# Shaping a minibinder for ribosomal protein uL30

The target is uL30, a protein of the large ribosomal subunit, from Alistipes. The binding site lies on its helices, where arginines and acidic residues flank a hydrophobic patch.

Target sequence: MARLKITQVKSRIGSTTRQCRNLDALGLKRINASVEHDDSVIIKGMIERVKHLVKVEEVAAPAKKAAPKAKKAEVKEEAAQSAE

Starting minibinder, 93 residues: SEEARRRLRALGEYIVEFMLSEEEDEEYREFLRRQPSYERARNDIKDSAVELYYYLIRDDFEGFFAELEKVFEKYPEFRELVRREVERWRRAQ

Folding the sequences together gives this model.
Amino acid sequence: MARLKITQVKSRIGSTTRQCRNLDALGLKRINASVEHDDSVIIKGMIERVKHLVKVEEVAAPAKKAAPKAKKAEVKEEAAQSAE
Amino acid sequence: SEEARRRLRALGEYIVEFMLSEEEDEEYREFLRRQPSYERARNDIKDSAVELYYYLIRDDFEGFFAELEKVFEKYPEFRELVRREVERWRRAQ
């Protein structure tokens, strides 16, 4: 249920066309603009590619309950041990 | 039709999501290991995925698939990887 607040903290001047399109797709039009997005794979991937231009804050998730969402160990290896 | 557009958006979103999920898929990681530079191929594909999303949210499907074709021309093995992943996704619908 986490939401991400993304704020553009650096100008897009000097950025590549792809970086500018990334900012446009995020909805960031100018320095100091802010937008909210779902904490999705696509949004996080977009942020990664313009991480030097933005600042990210979690908004909807309770900070104390939010465990770091490290890559979960896949449980596929454990499926074989539950033979019933 | 509106249903066809909805299906194209869903397909496009899945493709973009897959392209951005390389750490989650062993076939994807194996493909990257076969490239001259793992990091360059990884970054190229992730940058392209973001640009694909740009076309997708504008309902520019022609631009989306044209850009995707450029990725496949640069990384021919990736075309087959994506094709197989899309087939899995369609069967899971």

All structures here are predictions, and the outcomes are calculated from them rather than measured.

Binder helix 1 rests against target Ile42 and Gly45. Helix 3 runs from target Glu48 and Arg49, past Met46, to Arg18, Arg21 and Ala25. Each design is made from, and compared with, the best one so far, called the current lead. From here on, residues belong to the binder unless marked as the target's.

## The rim of the interface

The first mutation is Ile57→Met, at a helix 3 position that rests against target Ala25. The design ranks lower, and the model cannot place it on the target with confidence. Flexible methionine may fit this spot less neatly than compact, branched isoleucine.

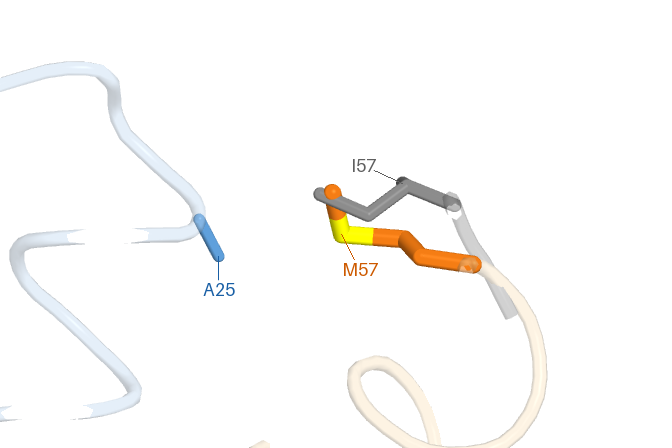
Ile57→Met beside target Ala25, with the old side chain in gray, the new one in orange and target residues in blue. These views use one predicted model apiece and draw its polar contacts as dashes; some don't hold up in repeat predictions, and the text doesn't count them.

Ser21→Trp replaces a small helix 1 residue that only grazes target Val41. The predicted effect is negative, and no reliable docking emerges. A light contact need not mean there is room to fill, and the indole ring may be too bulky here.

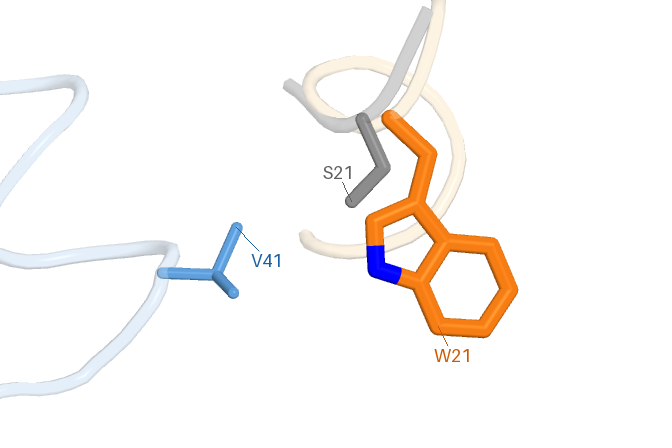
Ser21→Trp, shown with target Val41.

## Around target Ile42, Glu48 and Arg49

Asn43→Gln lengthens a helix 3 side chain that lies against target Arg49 and hydrogen-bonds to it. The calculation disfavors the change and leaves the binder's position uncertain. Both residues end in an amide, so the extra methylene probably puts that group out of register.

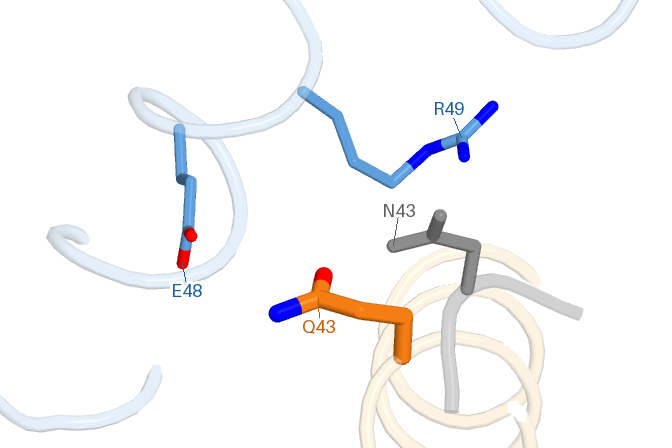
Asn43→Gln with target Glu48 and Arg49.

The next design combines Val16→Phe and Asp47→Gln. Val16, on helix 1, touches target Ile42, while Asp47, on helix 3, forms a salt bridge with target Arg49. This pair ranks far lower, with no dependable model of the complex. Crowding by the ring or loss of the charge could be responsible, and this design cannot separate them.

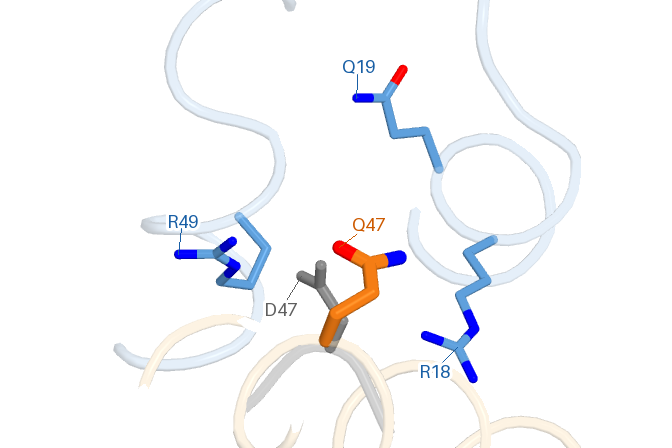
Asp47→Gln with target Arg18, Gln19 and Arg49.

Lys46→Glu reverses the charge of a helix 3 residue that pairs with target Glu48. By the model, the design is far less likely to bind, and its placement is unresolved. The likely cause is that two carboxylates would repel where opposite charges had attracted.

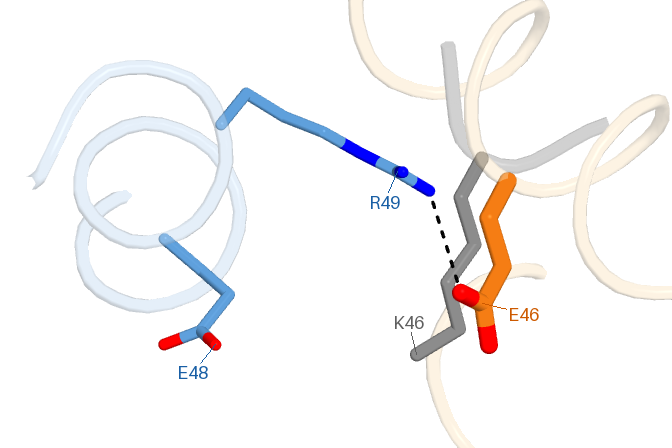
Lys46→Glu near target Glu48 and Arg49.

Asp47→Ser changes the salt-bridge partner of target Arg49, this time alone. The predicted effect is strongly negative, and no convincing complex results. Serine's short, neutral side chain is apparently a poor substitute for a carboxylate facing arginine.

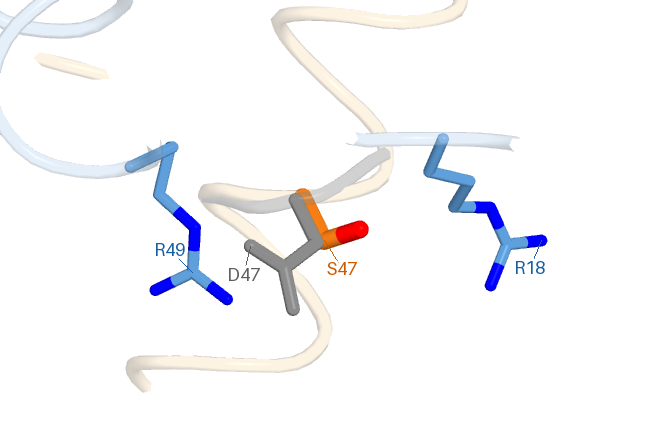
Asp47→Ser with target Arg18 and Arg49.

## Surface charges on helix 1

Glu17→Lys swaps the charge of a residue lying against target Ile42. The design ranks about the same, so the starting design remains the current lead. Lys17 touches target Val41 and Ile42, while elsewhere Tyr55 loses its hydrogen bond to target Arg21. The contact at position 17 probably uses the side chain's carbons, making its charge unimportant.

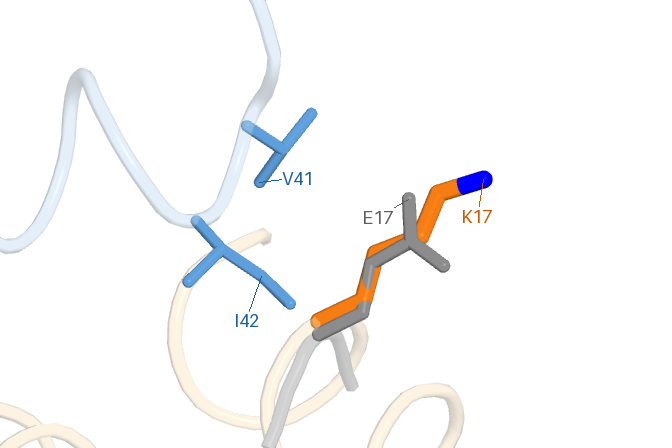
Glu17→Lys beside target Val41 and Ile42.

Glu23→Lys makes the same swap at a position without a consistent target contact. The calculation is indifferent, and the mutation is not kept. Lys23 finds no lasting partner either, and the Tyr55 hydrogen bond again disappears, which suggests that this bond contributes little.

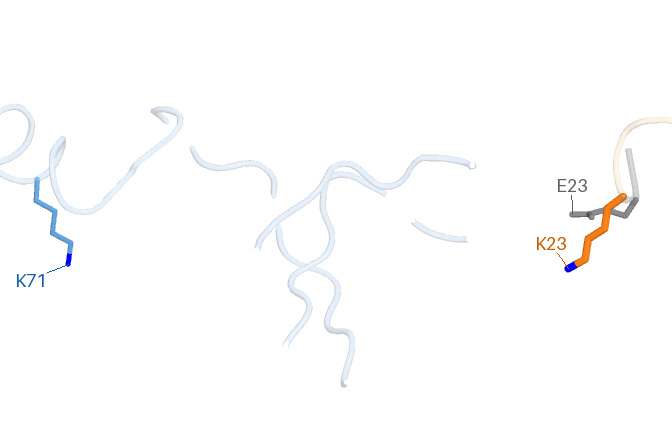
Glu23→Lys, shown with target Lys71.

## Two faces of helix 3

Tyr54→Arg replaces an aromatic ring that leans on target Arg21. The design is strongly disfavored by the calculation, which gives it no trustworthy position. A ring can lie comfortably along an arginine, whereas a second positive charge would probably be repelled.

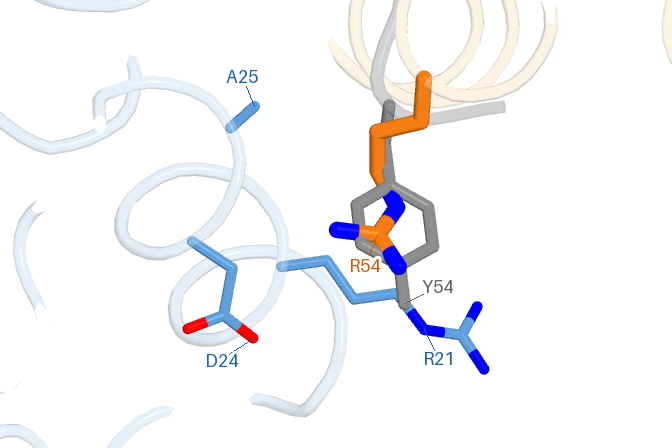
Tyr54→Arg with target Arg21, Asp24 and Ala25.

Leu52→Ala trims a side chain that makes no regular contact with the target. This design ranks higher and becomes the current lead. Ala52 also stays out of the interface, and Glu51 loses its salt bridge to target Arg18, so the contacts do not explain the gain. A shift in the binder's own packing is one possibility.

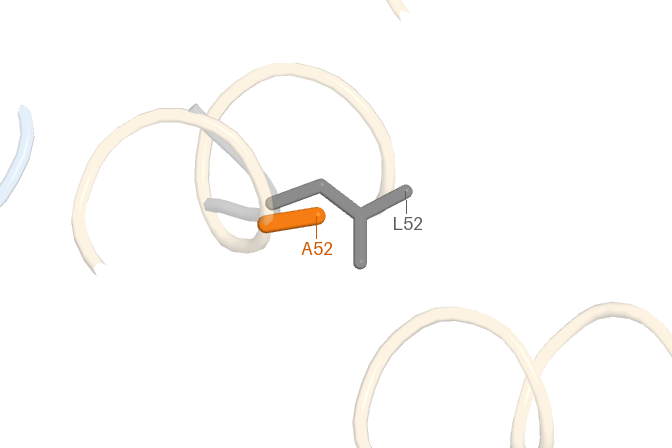
Leu52→Ala, with no target residue near enough to draw.

## Helix 1 and the hydrophobic patch

Leu20→Phe enlarges a residue that sits on target Ile42 and Gly45. The calculation favors it, and Phe20 joins Ala52 in the current lead. The ring keeps those contacts and also reaches target Met46. Because glycine has no side chain, target Gly45 plausibly leaves a shallow space that a flat ring covers well.

The charged contacts shift too, and may contribute. Asp47 now lies against target Arg18 and forms a salt bridge with it, Glu51 regains its bridge to that arginine, and Glu67 on helix 4 loses its own.

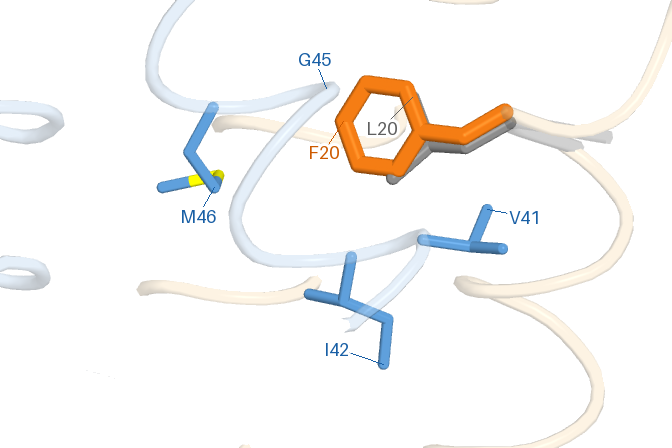
Leu20→Phe among target Val41, Ile42, Gly45 and Met46.

Tyr14→Asn removes a helix 1 ring that has no stable contact with the target. The predicted effect is neutral, and the current lead keeps its tyrosine. Asn14 is no more engaged, as expected for a position outside the interface.

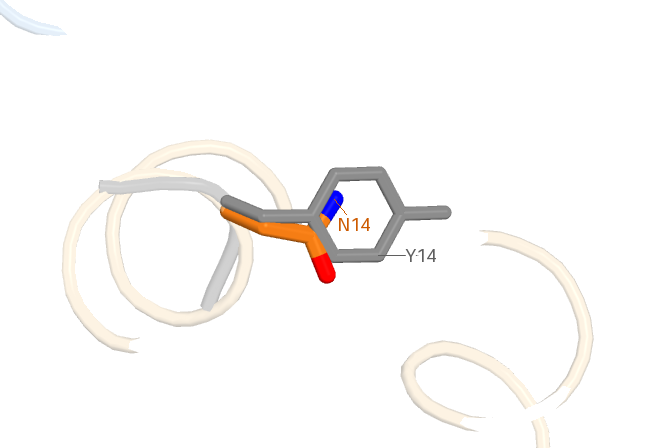
Tyr14→Asn, with no target residue within drawing range.

## Across the binding face

Val50→Phe alters a helix 3 residue nestled among target Asn22, Met46 and Arg49. The result ranks far lower, and the model settles on no clear arrangement. Valine probably fills this space already, so a large ring would push the helices apart.

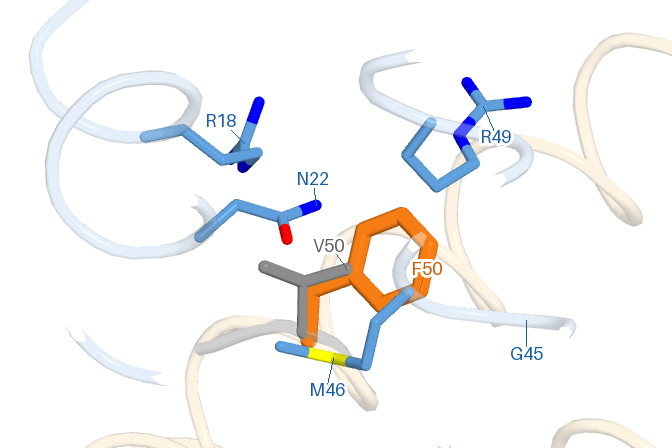
Val50→Phe with target Arg18, Asn22, Gly45, Met46 and Arg49.

Asp47→Ala removes the carboxylate that now bridges target Arg18 and Arg49. Binding becomes much less likely, by the model. Ala47 still touches target Arg18 but cannot form salt bridges. Lys46 also loses its bridge to target Glu48, while Arg42 no longer sits near the like charge of target Arg49. Together with the serine result, this points to negative charge as the important feature of position 47.

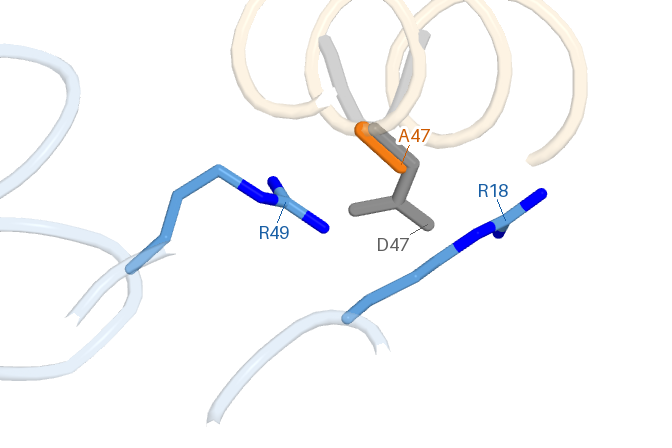
Asp47→Ala beside target Arg18 and Arg49.

Phe20→His puts a different ring where phenylalanine covers target Ile42, Gly45 and Met46. The calculation strongly disfavors it and cannot dock it reliably. Histidine is smaller and more polar, suggesting that aromatic character alone does not satisfy this patch.

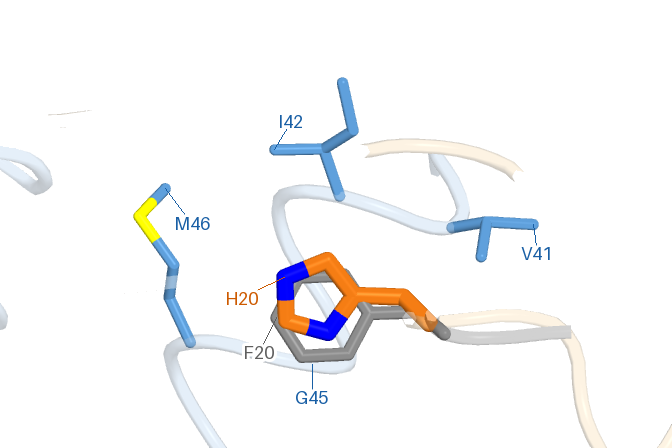
Phe20→His with target Val41, Ile42, Gly45 and Met46.

Arg58→Asp reverses a charge on helix 3 that only brushes target Asp24. The predicted effect is large and negative, with no well-defined complex. So faint a contact hardly explains the drop, although the new carboxylate might repel target Asp24 or disturb the binder's own helix.

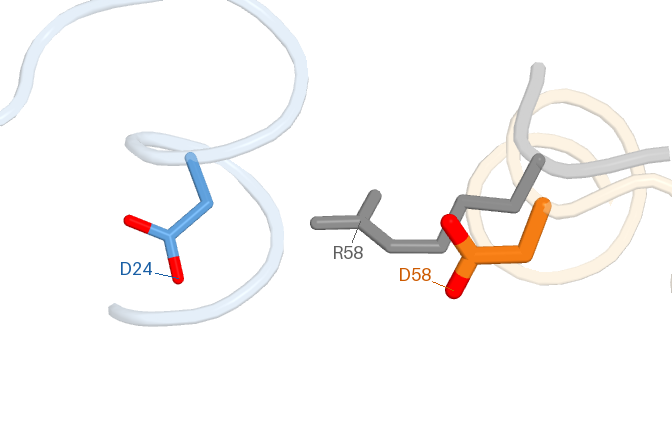
Arg58→Asp near target Asp24.

## Along helix 1

Glu17→Ala and Glu22→Asp come together. In the current lead, Glu17 touches target Val41 and Ile42, while Glu22 has no persistent target partner. The design ranks higher, and both mutations are carried forward. Ala17 touches only target Ile42, and Asp22 remains unengaged. Alanine favors helices and may suit the nonpolar surroundings, but no new contact explains the gain, and neither mutation can be credited alone.

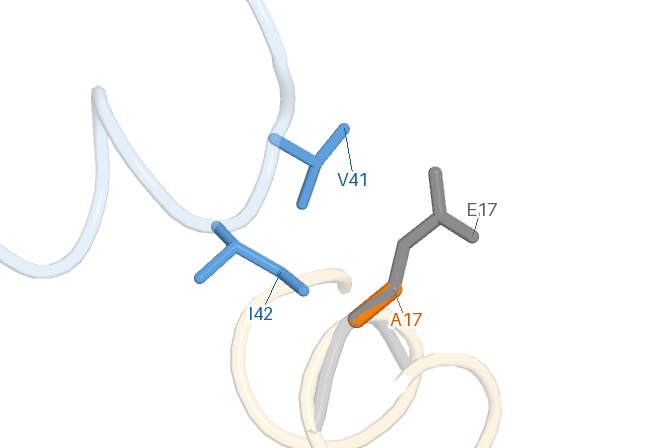
Glu17→Ala beside target Val41 and Ile42.

Tyr14→Asn is now applied to this lead, where the tyrosine still lacks a regular target contact. The ranking is essentially unchanged, and the mutation is left behind. Asn14 again gains no partner, so this position seems to matter little in either background.

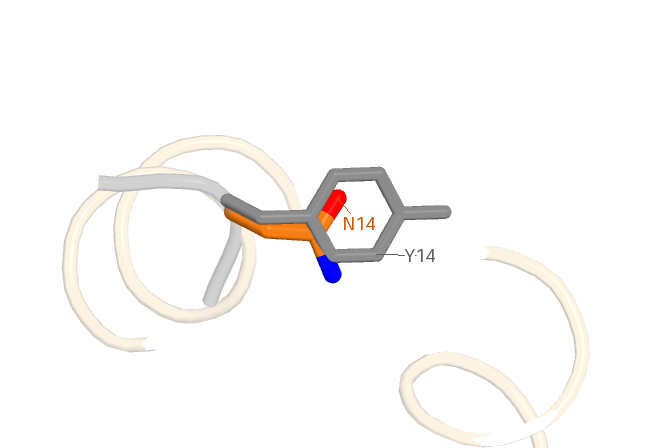
Tyr14→Asn, with no target residue close enough to appear.

Phe20→Asn substitutes a small amide for the ring on target Ile42, Gly45 and Met46. By the model, this design is far less likely to bind. Asn20 touches only target Val41, while Asn43 gains packing against target Arg49. As with histidine, the likely problem is a polar side chain that covers the hydrophobic patch poorly.

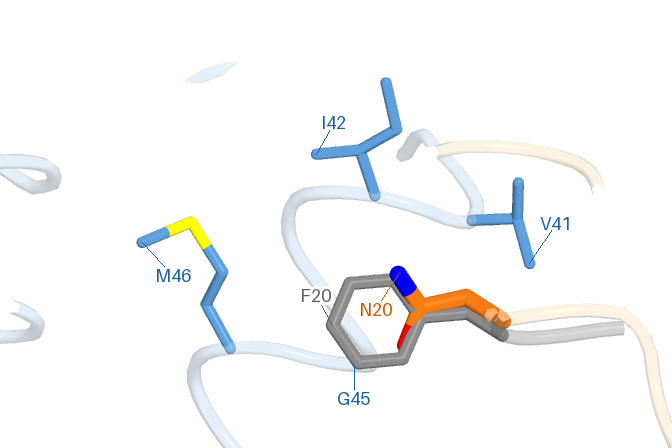
Phe20→Asn among target Val41, Ile42, Gly45 and Met46.

## The whole interface

The best design overall carries Glu17→Ala, Leu20→Phe, Glu22→Asp and Leu52→Ala. It ranks far higher than the start, and its interface is predicted with confidence.

Final sequence: SEEARRRLRALGEYIVAFMFSDEEDEEYREFLRRQPSYERARNDIKDSAVEAYYYLIRDDFEGFFAELEKVFEKYPEFRELVRREVERWRRAQ

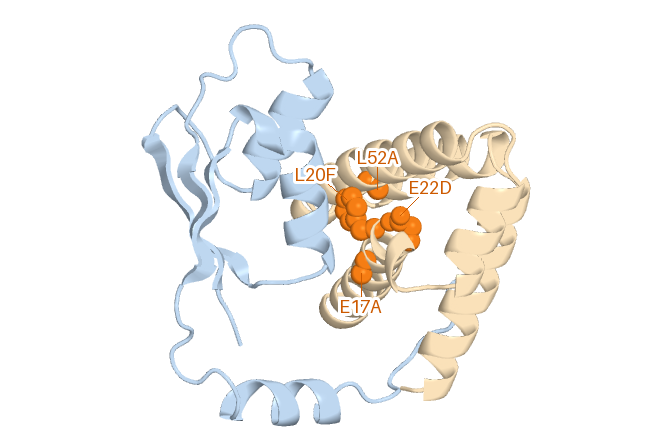
The final complex, with the target in pale blue, the binder in pale orange and side chains that differ from the start as orange spheres.

The predictions favor a binder that covers target Ile42, Gly45 and Met46 with hydrophobic surface. Phenylalanine is the best residue tried at position 20, with Val16, Ala17 and Tyr53 also touching the patch. On helix 3, the model prefers compact Val50 and branched Ile57.

Around this patch, the predictions favor matched polar partners: negative Asp47 for target Arg18 and Arg49, positive Lys46 for target Glu48, and the short amide of Asn43 for target Arg49. Tyr54 supplies a ring against target Arg21. Arg42 and Glu51 add salt bridges, though neither is tested by mutation.

By the model, the changes to avoid are polar residues at position 20, large rings at 21 or 50, a neutral residue at 47, arginine at 54, and acidic residues at 46 or 58. Positions 14, 17, 22, 23 and 52 appear to leave more room for variation.